# Mutating an antibody against the RYK WIF domain

The starting design is an antibody Fv modelled on the WIF domain of human tyrosine-protein kinase RYK, its heavy chain lying across the target's strands and its light chain reaching the adjoining loops.

Target: LYLSEDEVRRLIGLDAELYYVRNDLISHYALSFSLLVPSETNFLHFTWHAKSKVEYKLGFQVDNVLAMDMPQVNISVQGEVPRTLSVFRVELSCTGKVDSEVMILMQLNLTVNSSKNFTVLNFKRRKMC

Starting design: VH: EVQLVESGGGLVQPGGSLKLSCAASGFTFSDYSMNWVRQAPGKGLEWVARIQNKELNYDTYYADSVKDRFTISRDDSKNTAYLQMNNLKTEDTAVYYCARLPLFPFENEEYWGQGTLVTVSS VL: QTVVTQEPSLTVSPGGTVTLTCGSSTGAVVDKYYTNWVQQKPGQAPRGLIGSTTNRISGTPARFSGSLLGGKAALTLSGVQPEDEAEYYCLLLFFNGAVFGGGTKLTVL

Computed backbone of the complex, before any changes:
Amino acid sequence: LYLSEDEVRRLIGLDAELYYVRNDLISHYALSFSLLVPSETNFLHFTWHAKSKVEYKLGFQVDNVLAMDMPQVNISVQGEVPRTLSVFRVELSCTGKVDSEVMILMQLNLTVNSSKNFTVLNFKRRKMC
Amino acid sequence: EVQLVESGGGLVQPGGSLKLSCAASGFTFSDYSMNWVRQAPGKGLEWVARIQNKELNYDTYYADSVKDRFTISRDDSKNTAYLQMNNLKTEDTAVYYCARLPLFPFENEEYWGQGTLVTVSS
Amino acid sequence: QTVVTQEPSLTVSPGGTVTLTCGSSTGAVVDKYYTNWVQQKPGQAPRGLIGSTTNRISGTPARFSGSLLGGKAALTLSGVQPEDEAEYYCLLLFFNGAVFGGGTKLTVL
């Protein structure tokens, strides 16, 4: 799971990829970032795939529902992580009713090979509305 | 079987303090946020406070009516959440419930305790 | 300062269908918010029925369904039973808080 070089350039102006999980290793340092999403940026793109069967559940929370709608994705909120390199899109829509910085939490629950144990990844963003 | 058991309620004078406990069992307590909800006699439910799990840095949130007077906390080693109530007022008289509320759309479990009565009276 | 508004009381015959609504006093509840429904019978602790607007909580009878209706959240009971007589609260659940509605007293006559 990572942000592509183009996405990282668009959000923070760096020519780099930002990995949250690489070779089955979680980067807690990358997860600690609360990246700012500018007011003109309404979509985030995440790139992912799995080498084995990995099931996911995806959910969102925001801290100001008057300023921003709940984020939406172009994929099912639960299913299997693609076996081929794939991109999913998160829509971040401001309501236009209130100007505010909105804290967004995206939670990704991952279960490997139908295990009862799961791994939870939390992604924090600050969206300007 | 999941259980939430509140304790520590009782009669207290205005300006006094009280600490409530919520003992949890039957689930991995450290994975979930916990909430306090109160109900004044003959009234509806009012959310009071939330504490997040360790992964969300134990962040705490409060209703405006109790902010700066109440403190929510937890001890994951004891599977217990707490509500420290200071400078109590007569309008704080209520049954206090602890609850595990579904925070995300993929959650389909919700649990409530039986409640503990707090009476603030002269 | 969001106030969540529900019908104060509703009456339904056994076997009938009733819809409870949940709206905001400052605007419409849109389908992108998480709205939960909670049942409370006299002298009992609350019980969760619906999470995330439409998802039945484990143990919720199939006669309960959640939906959106004209900018409000809705709880529909189809084939109402006498034991469904209770108070029903809607709950807007946010990252940093929650707001309960005033509750609807459902009478089954």
């Amino acid at each position: 799971l990572y942000l592509s070089e183009d996405e990282v350039r668009r959000l923070i102006g760096l020519d780099a990829e930002l990995y949250y999980v690489r070779n089955d290793l979680i980067s807690h340092y990358a997860l600690s970032f609360s990246l700012l999403v500018p007011s003109e940026t309404n979509f985030l793109h995440f790139t992912w795939h799995a080498k084995s069967k990995v099931e996911y559940k995806l959910g969102f929370q925001v801290d100001n529902v008057l300023a921003m709608d709940m984020p939406q994705v172009n994929i099912s909120v639960q299913g299997e992580v693609p076996r081929t390199l794939s991109v999913f899109r998160v829509e971040l829509s401001c309501t236009g009713k209130v100007d505010s910085e909105v804290m967004i939490l995206m939670q990704l629950n991952l279960t490997v090979n139908s295990s009862k144990n799961f791994t939870v990844l939390n992604f924090k963003r600050r969206k300007m509305c | 079987e999941v259980q939430l058991v509140e304790s520590g309620g009782g009669l207290v004078q205005p300006g006094g303090s009280l600490k409530l406990s919520c003992a949890a069992s039957g689930f991995t307590f450290s994975d979930y946020s916990m909430n306090w909800v109160r109900q004044a006699p003959g009234k509806g439910l009012e959310w009071v406070a939330r504490i997040q799990n360790k992964e969300l840095n134990y962040d705490t949130y409060y209703a405006d009516s109790v902010k700066d007077r109440f403190t929510i906390s937890r001890d994951d080693s004891k599977n217990t959440a707490y509500l420290q109530m200071n400078n109590l007022k007569t309008e704080d008289t209520a049954v206090y419930y602890c609850a595990r509320l579904p925070l995300f759309p993929f959650e389909n479990e919700e649990y409530w305790g039986q409640g503990t009565l707090v009476t603030v009276s002269s | 300062q969001t106030v969540v508004t529900q019908e104060p009381s509703l009456t339904v015959s056994p076997g009938g269908t009733v819809t409870l609504t949940c709206g905001s006093s400052t605007g419409a509840v849109v389908d992108k918010y998480y709205t939960n429904w909670v049942q409370q019978k006299p002298g009992q602790a609350p019980r969760g029925l619906i999470g995330s607007t439409t998802n039945r909580i484990s143990g919720t009878p199939a006669r309960f369904s959640g939906s959106l209706l004209g900018g409000k959240a809705a709880l529909t009971l189809s084939g109402v039973q006498p034991e469904d007589e209770a108070e029903y609260y809607c709950l807007l659940l946010f990252f940093n808080g929650a707001v309960f509605g005033g509750g609807t007293k459902l009478t089954v006559l």

All structures and outcomes here are predictions; none comes from a binding measurement. Binder residues carry H: (heavy) or L: (light) and are numbered sequentially along each chain. Target residues have no prefix.

At the centre, H:Phe104 of CDR-H3 covers Gly59, Phe60, Gln61, Leu105 and Gln107, while the backbones of H:Leu103 and L:Phe95 hydrogen-bond to Gln61. CDR-H2 meets Asn122, and CDR-L1 meets Val65, Asp69 and Met70. Each trial mutates the parent sequence, the best design so far, and only improvements carry forward.

## Trial 1

Do isoleucine in place of L:Asp31 and aspartate in place of L:Asn55 weaken or strengthen association?

Neither, by prediction. Both original residues lack steady target contacts, and the isoleucine only grazes Met70, so little seems to be at stake.

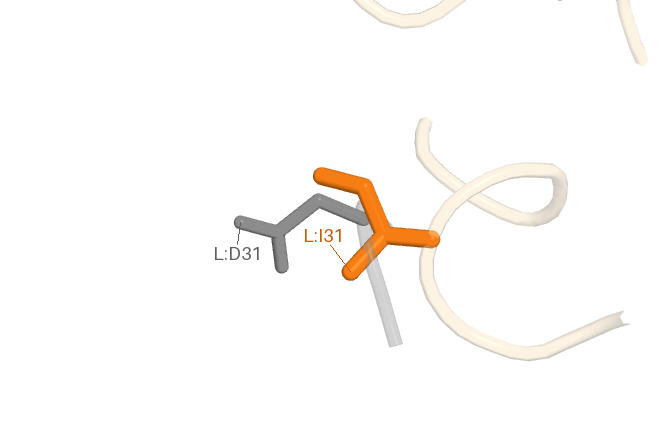
Isoleucine in place of L:Asp31, with old side chains gray, new ones orange and target residues blue, though none is near enough here. Dashes in these pictures mark polar contacts in a single prediction; a bond that most other predictions lack is treated as absent in the text.

## Trial 2

What is the best estimate for phenylalanine in place of H:Leu56, glutamine in place of H:Glu110 and arginine in place of L:Lys32?

Predicted binding is preserved. Arginine keeps the positive charge and the Asp69 salt bridge, phenylalanine still lies against Leu105, and H:110 stays off the target. Similar chemistry apparently does similar work.

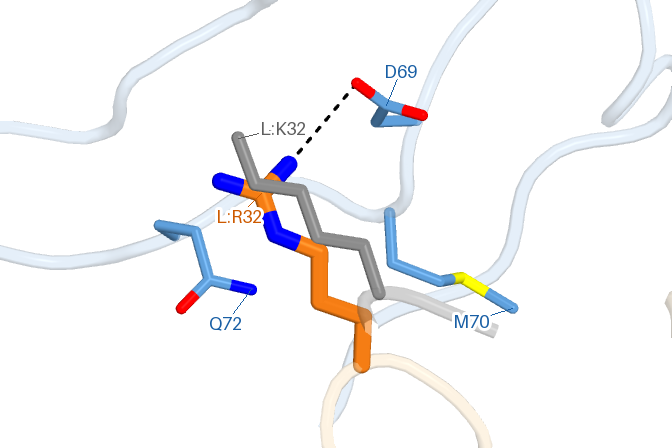
Arginine in place of L:Lys32, with Asp69, Met70 and Gln72.

## Trial 3

Would methionine in place of H:Glu55 and arginine in place of L:Phe95 change binding?

Yes, it is predicted to be far weaker, with no reliable pose. In the parent sequence, H:Glu55 hydrogen-bonds to Asn122, and L:Phe95 rests against Gln61, Asp63 and Leu105. A charge beside hydrophobic Leu105 may be costly, but either mutation could be responsible.

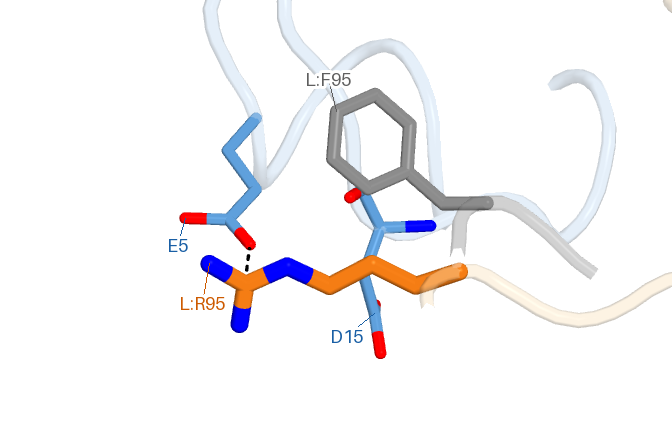
Arginine in place of L:Phe95, with Glu5 and Asp15, the old binder overlaid on the new pose.

## Trial 4

Do isoleucine in place of L:Val30 and phenylalanine in place of L:Ile57 make the binder stick better?

Yes, slightly, in the model, and this becomes the parent sequence. Neither position steadily touches the target. L:Phe95 gains contact with Met103, but it does so in trials 1 and 2 without benefit, leaving the improvement unexplained.

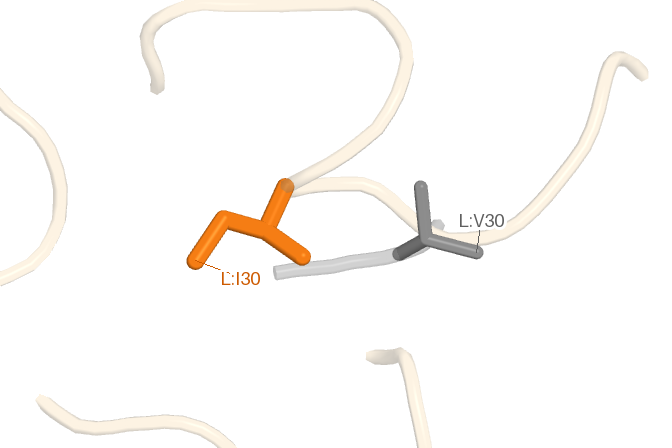
Isoleucine in place of L:Val30, the old binder overlaid on the new pose, with no target residue nearby.

## Trial 5

Is it true that glycine in place of L:Asp31 and leucines in place of L:Lys32 and L:Phe94 alter binding?

Yes, computed binding weakens. L:Leu94 rests against Val65, but CDR-L1 loses its Asp69 salt bridge and the mutated residues' hydrogen bonds to the Met70 and Val65 backbones. Those losses, or glycine's flexibility, may outweigh the bonds gained elsewhere.

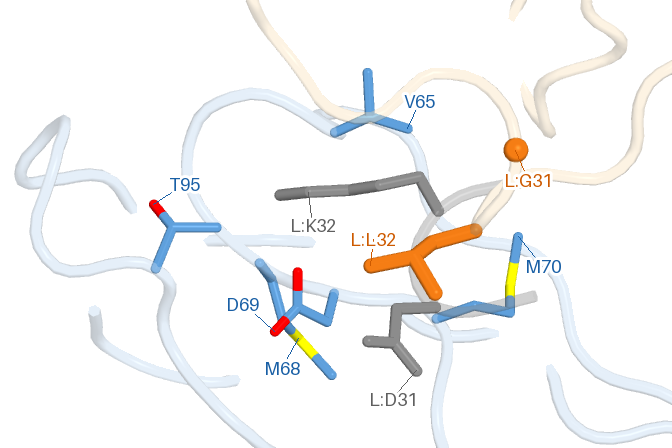
Leucine in place of L:Lys32 and glycine in place of L:Asp31, with Val65, Asp69 and Met70.

## Trial 6

Do leucines in place of H:Phe104 and L:Asp31 weaken or strengthen association?

They are predicted to weaken it. Leucine reaches most of the ring's partners but misses Gly59, whose exposed backbone suits a flat side chain. CDR-L1 also loses bonds to Met70, Asp69, Val65 and Phe60, so either chain could bear the cost.

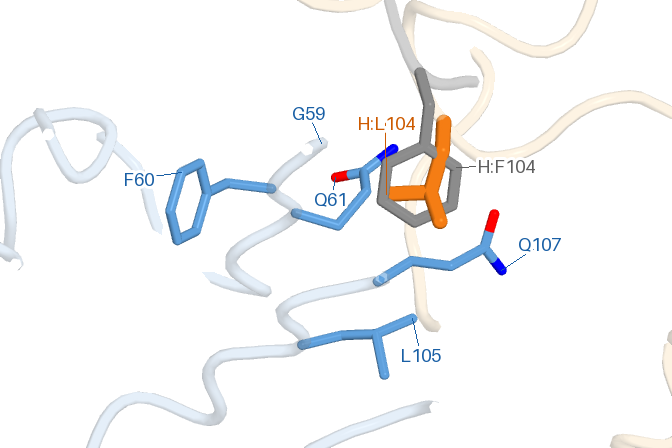
Leucine in place of H:Phe104, with Gly59, Gln61 and Leu105.

## Trial 7

What is the best estimate for aspartate in place of H:Glu55, tyrosine in place of H:Pro105 and leucine in place of L:Phe94?

Predicted binding strengthens, and all three carry forward. Proline rests on Gly59, whereas the longer tyrosine reaches Val77, lying against it and hydrogen-bonding to its backbone. H:Asp55 gives up the Asn122 bond, H:Asp59 gains a salt bridge with Lys124, and L:94 remains peripheral. Tyrosine is a plausible contributor, though it is not tested alone.

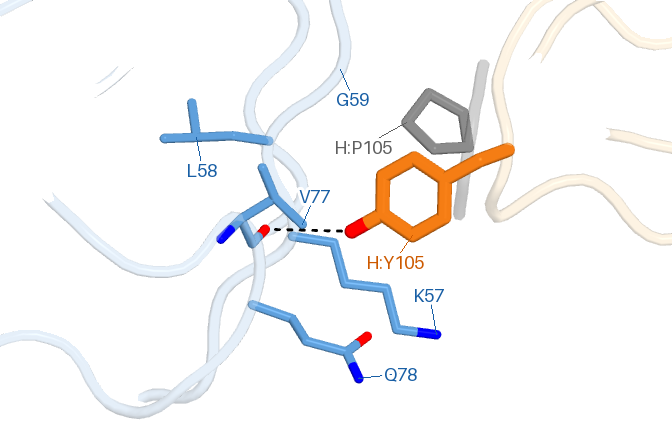
Tyrosine in place of H:Pro105, with Gly59, Val77 and Gln78.

## Trial 8

Would serine in place of H:Phe104 and leucine in place of L:Lys32 change binding?

Yes, modelled binding is far weaker and the pose uncertain. L:Lys32 now only brushes Met70, so suspicion falls on the small, polar serine, which cannot cover the central patch.

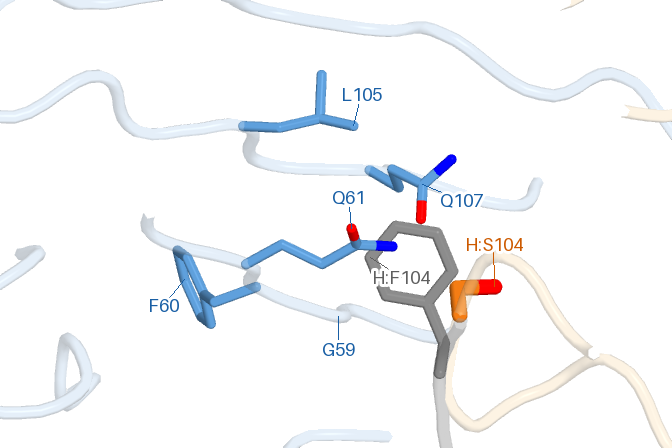
Serine in place of H:Phe104, with Gly59, Gln61 and Leu105.

## Trial 9

Do threonine in place of H:Phe104, tyrosine in place of H:Phe106 and glutamate in place of L:Val29 make the binder stick better?

No, predicted binding worsens. Threonine hydrogen-bonds to Gln107 but loses Gln61. Tyrosine shifts from Gln107 and Asn109 toward Val77 and Gln78, and glutamate trades Val65 for a glancing contact with Lys97. The new bond may not repay the disturbed packing.

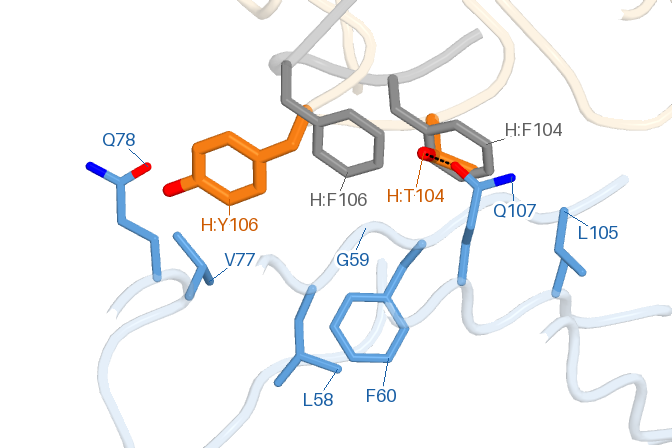
Threonine in place of H:Phe104 and tyrosine in place of H:Phe106, with Gly59, Val77 and Gln107.

## Trial 10

Is it true that threonine in place of H:Phe104, tryptophan in place of H:Tyr105 and tyrosine in place of L:Leu94 alter binding?

Yes, it is expected to weaken. Tryptophan spreads over Lys57, Val77 and Gln78, bonding to the backbone of Leu58 instead of Val77, while L:94 stays marginal. Threonine again bonds to Gln107 but leaves Phe60, Gln61 and Leu105, which is probably the larger loss.

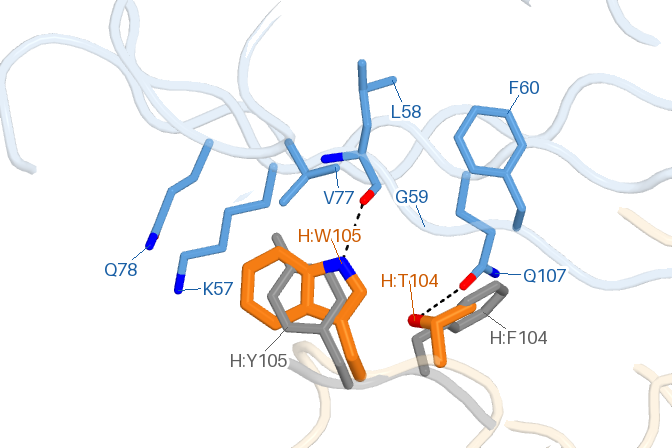
Threonine in place of H:Phe104 and tryptophan in place of H:Tyr105, with Leu58, Val77 and Gln107.

## Trial 11

Do proline in place of H:Tyr105 and valine in place of L:Ile30 weaken or strengthen association?

They weaken it in the model. Proline loses the hold on Val77 and only skims Gly59, while neither residue at L:30 makes steady contact. This supports a role for tyrosine, although part of trial 4 is also undone.

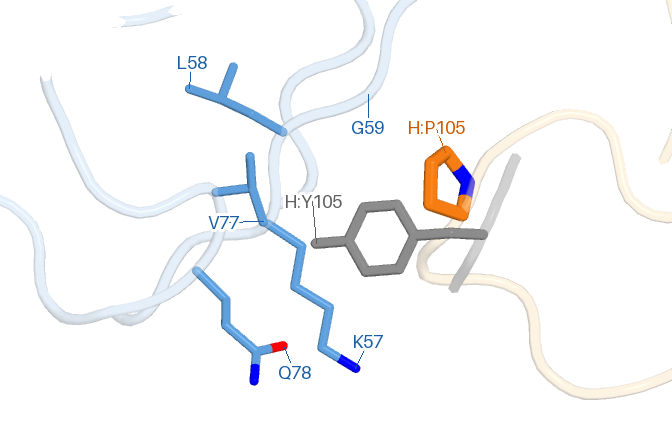
Proline in place of H:Tyr105, with Gly59 and Val77.

## Trial 12

What is the best estimate for phenylalanine in place of H:Leu56 and tyrosine in place of H:Phe106?

Predicted binding weakens. Both keep their partners, with phenylalanine adding Lys124 and tyrosine a hydrogen bond to Gln107. However, the salt bridge from H:Asp59 to Lys124 disappears, and H:Phe104 leaves Leu105. Larger side chains may gain contacts at their neighbours' expense.

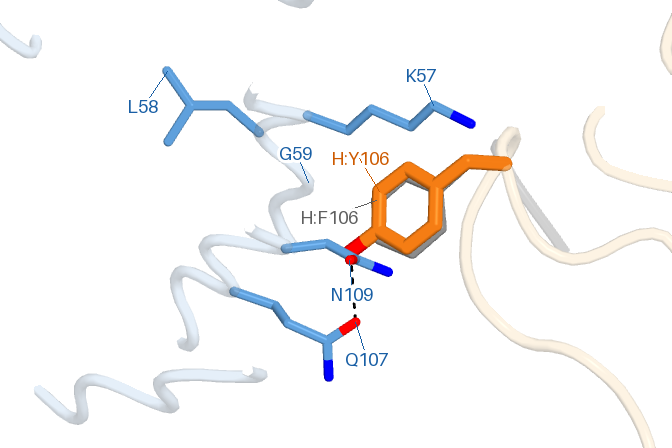
Tyrosine in place of H:Phe106, with Lys57, Gln107 and Asn109.

## Trial 13

Would asparagine in place of H:Leu103 and serine in place of H:Phe104 change binding?

Yes, computed binding is weaker. Asparagine retains the Gln61 hydrogen bond, which uses the binder's backbone. Serine merely grazes Gln61 and Gln107, again pointing to the missing ring.

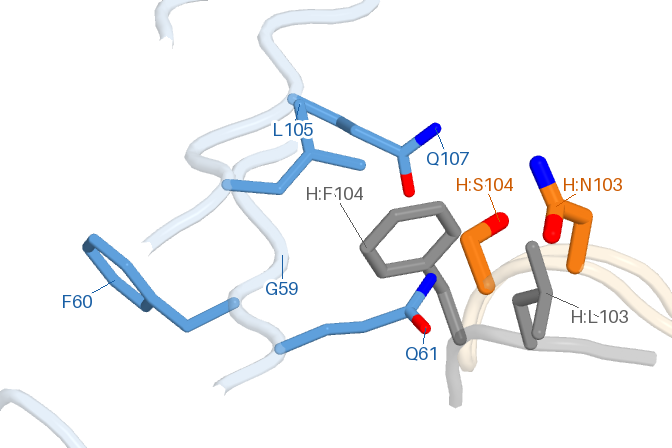
Serine in place of H:Phe104 and asparagine in place of H:Leu103, with Gln61 and Gln107.

## Trial 14

Do glutamine in place of H:Leu56, leucine in place of H:Phe106 and tryptophan in place of L:Tyr33 make the binder stick better?

No, predicted binding is far worse, and no dependable pose emerges. In the parent sequence, H:Leu56 meets Leu105 and Asn122, H:Phe106 meets Lys57, Gln107 and Asn109, and L:Tyr33 meets Med70's side of the interface. Disturbing these separate supports together may be too much.

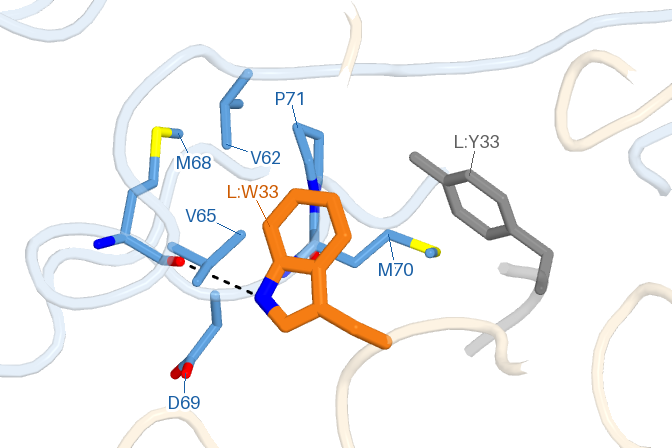
Tryptophan in place of L:Tyr33, with Val65 and Met70, the old binder overlaid on the new pose.

## Trial 15

Is it true that aspartate in place of H:Glu107 and lysine in place of L:Thr54 alter binding?

No, modelled binding is comparable. Neither position holds the target before or after, which probably explains why even an added charge matters little.

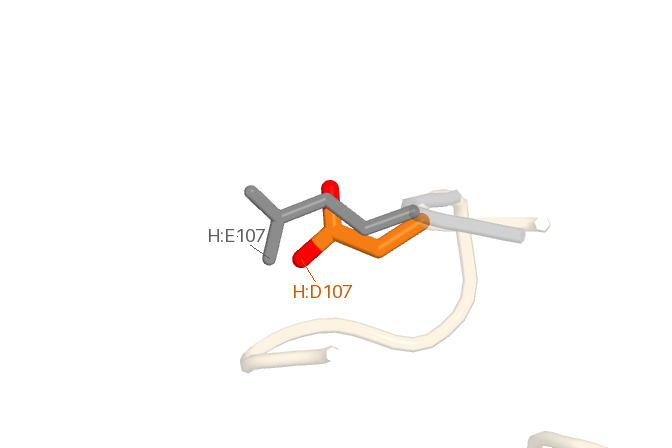
Aspartate in place of H:Glu107, with no target residue nearby.

## Trial 16

Do glutamate in place of L:Val29 and tryptophan in place of L:Lys32 weaken or strengthen association?

They are predicted to strengthen it, and both carry forward. Glutamate leaves Val65 for a salt bridge and a backbone hydrogen bond with Lys97, while L:Ile30 settles against Val65 and Leu66. Tryptophan loses lysine's faint touch on Met70 and finds no steady partner. The same glutamate scarcely reaches Lys97 in trial 9, so any benefit from it may depend on the accompanying mutations.

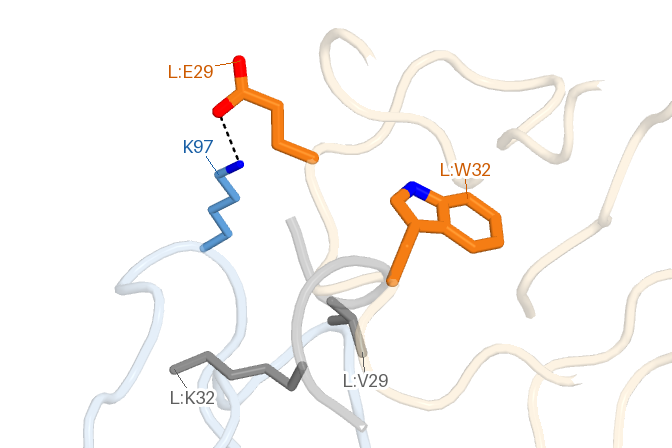
Glutamate in place of L:Val29 and tryptophan in place of L:Lys32, with Lys97, the old binder overlaid on the new pose.

## Trial 17

What is the best estimate for arginine in place of H:Phe104 and tyrosine in place of L:Glu29?

Predicted binding weakens greatly, leaving no trustworthy pose. Arginine brings a charge to the uncharged central patch, and tyrosine cannot form the Lys97 salt bridge. Both could hurt.

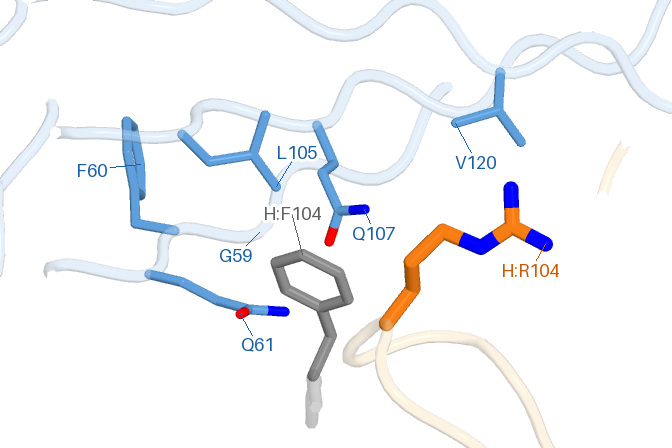
Arginine in place of H:Phe104, with Phe60, Leu105 and Val120.

## Trial 18

Would leucine in place of H:Phe104, isoleucine in place of H:Tyr105 and lysine in place of L:Asp31 change binding?

Yes, it is computed to be far weaker, with the pose unresolved. Lysine might relieve the repulsion between L:Asp31 and Asp69, but that aspartate also bonds to Met70's backbone. CDR-H3 meanwhile loses its rings over Gly59 and Val77, suggesting that hydrophobicity alone is insufficient.

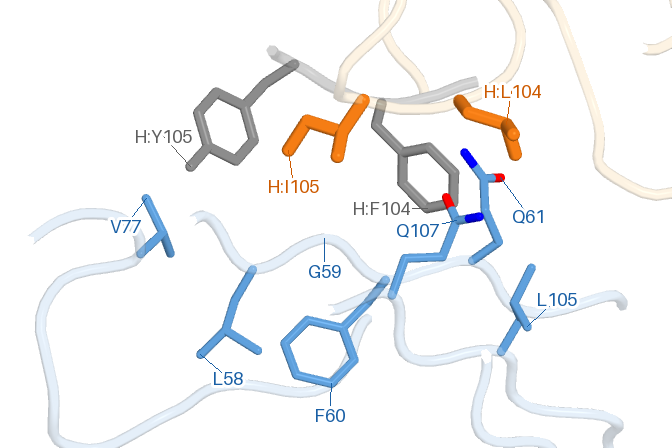
Leucine in place of H:Phe104 and isoleucine in place of H:Tyr105, with Gly59, Val77 and Leu105.

## Trial 19

Do leucine in place of H:Phe104 and serine in place of L:Tyr34 make the binder stick better?

No, predicted binding is far worse, without a convincing pose. Serine is probably too short to replace tyrosine against Gln61, Val62, Val65 and Met70. The drop exceeds that in trial 6, suggesting that L:Tyr34 matters too, although the parent sequences differ.

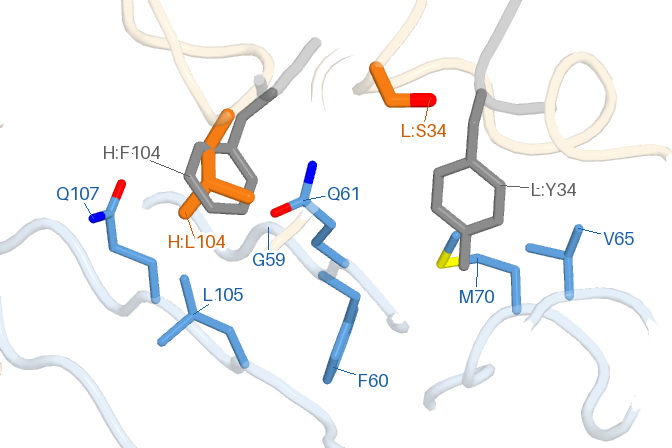
Leucine in place of H:Phe104 and serine in place of L:Tyr34, with Gln61, Val65 and Met70.

## What this target wants

The best design comes from trial 16, includes the mutations of trials 4 and 7, and is predicted to bind far better than the start, with a confidently modelled interface.

Final design: VH: EVQLVESGGGLVQPGGSLKLSCAASGFTFSDYSMNWVRQAPGKGLEWVARIQNKDLNYDTYYADSVKDRFTISRDDSKNTAYLQMNNLKTEDTAVYYCARLPLFYFENEEYWGQGTLVTVSS VL: QTVVTQEPSLTVSPGGTVTLTCGSSTGAEIDWYYTNWVQQKPGQAPRGLIGSTTNRFSGTPARFSGSLLGGKAALTLSGVQPEDEAEYYCLLLLFNGAVFGGGTKLTVL

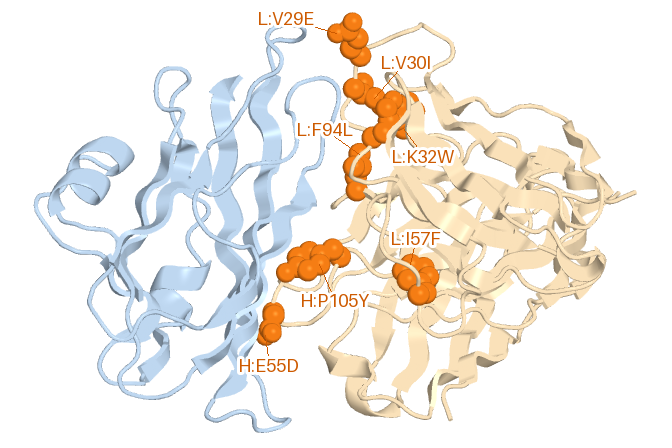
The final complex, with the target pale blue, the binder pale orange and side chains that differ from the start as orange spheres.

The predictions favor an aromatic CDR-H3: phenylalanine at H:104 over Gly59 to Gln61, Leu105 and Gln107, tyrosine at H:105 reaching Val77, and phenylalanine at H:106 against Lys57 and Asn109. Every variant replacing H:Phe104 fares worse, though each carries other mutations.

Around this centre, they favor backbone hydrogen bonds to Gln61, hydrophobic or aromatic packing from H:Leu56, L:Ile30, L:Tyr34 and L:Phe95, and acidic side chains at H:59 and L:29 facing Lys124 and Lys97. They argue against small, aliphatic or charged replacements for the central rings, and against adding a hydrogen bond at the expense of established packing.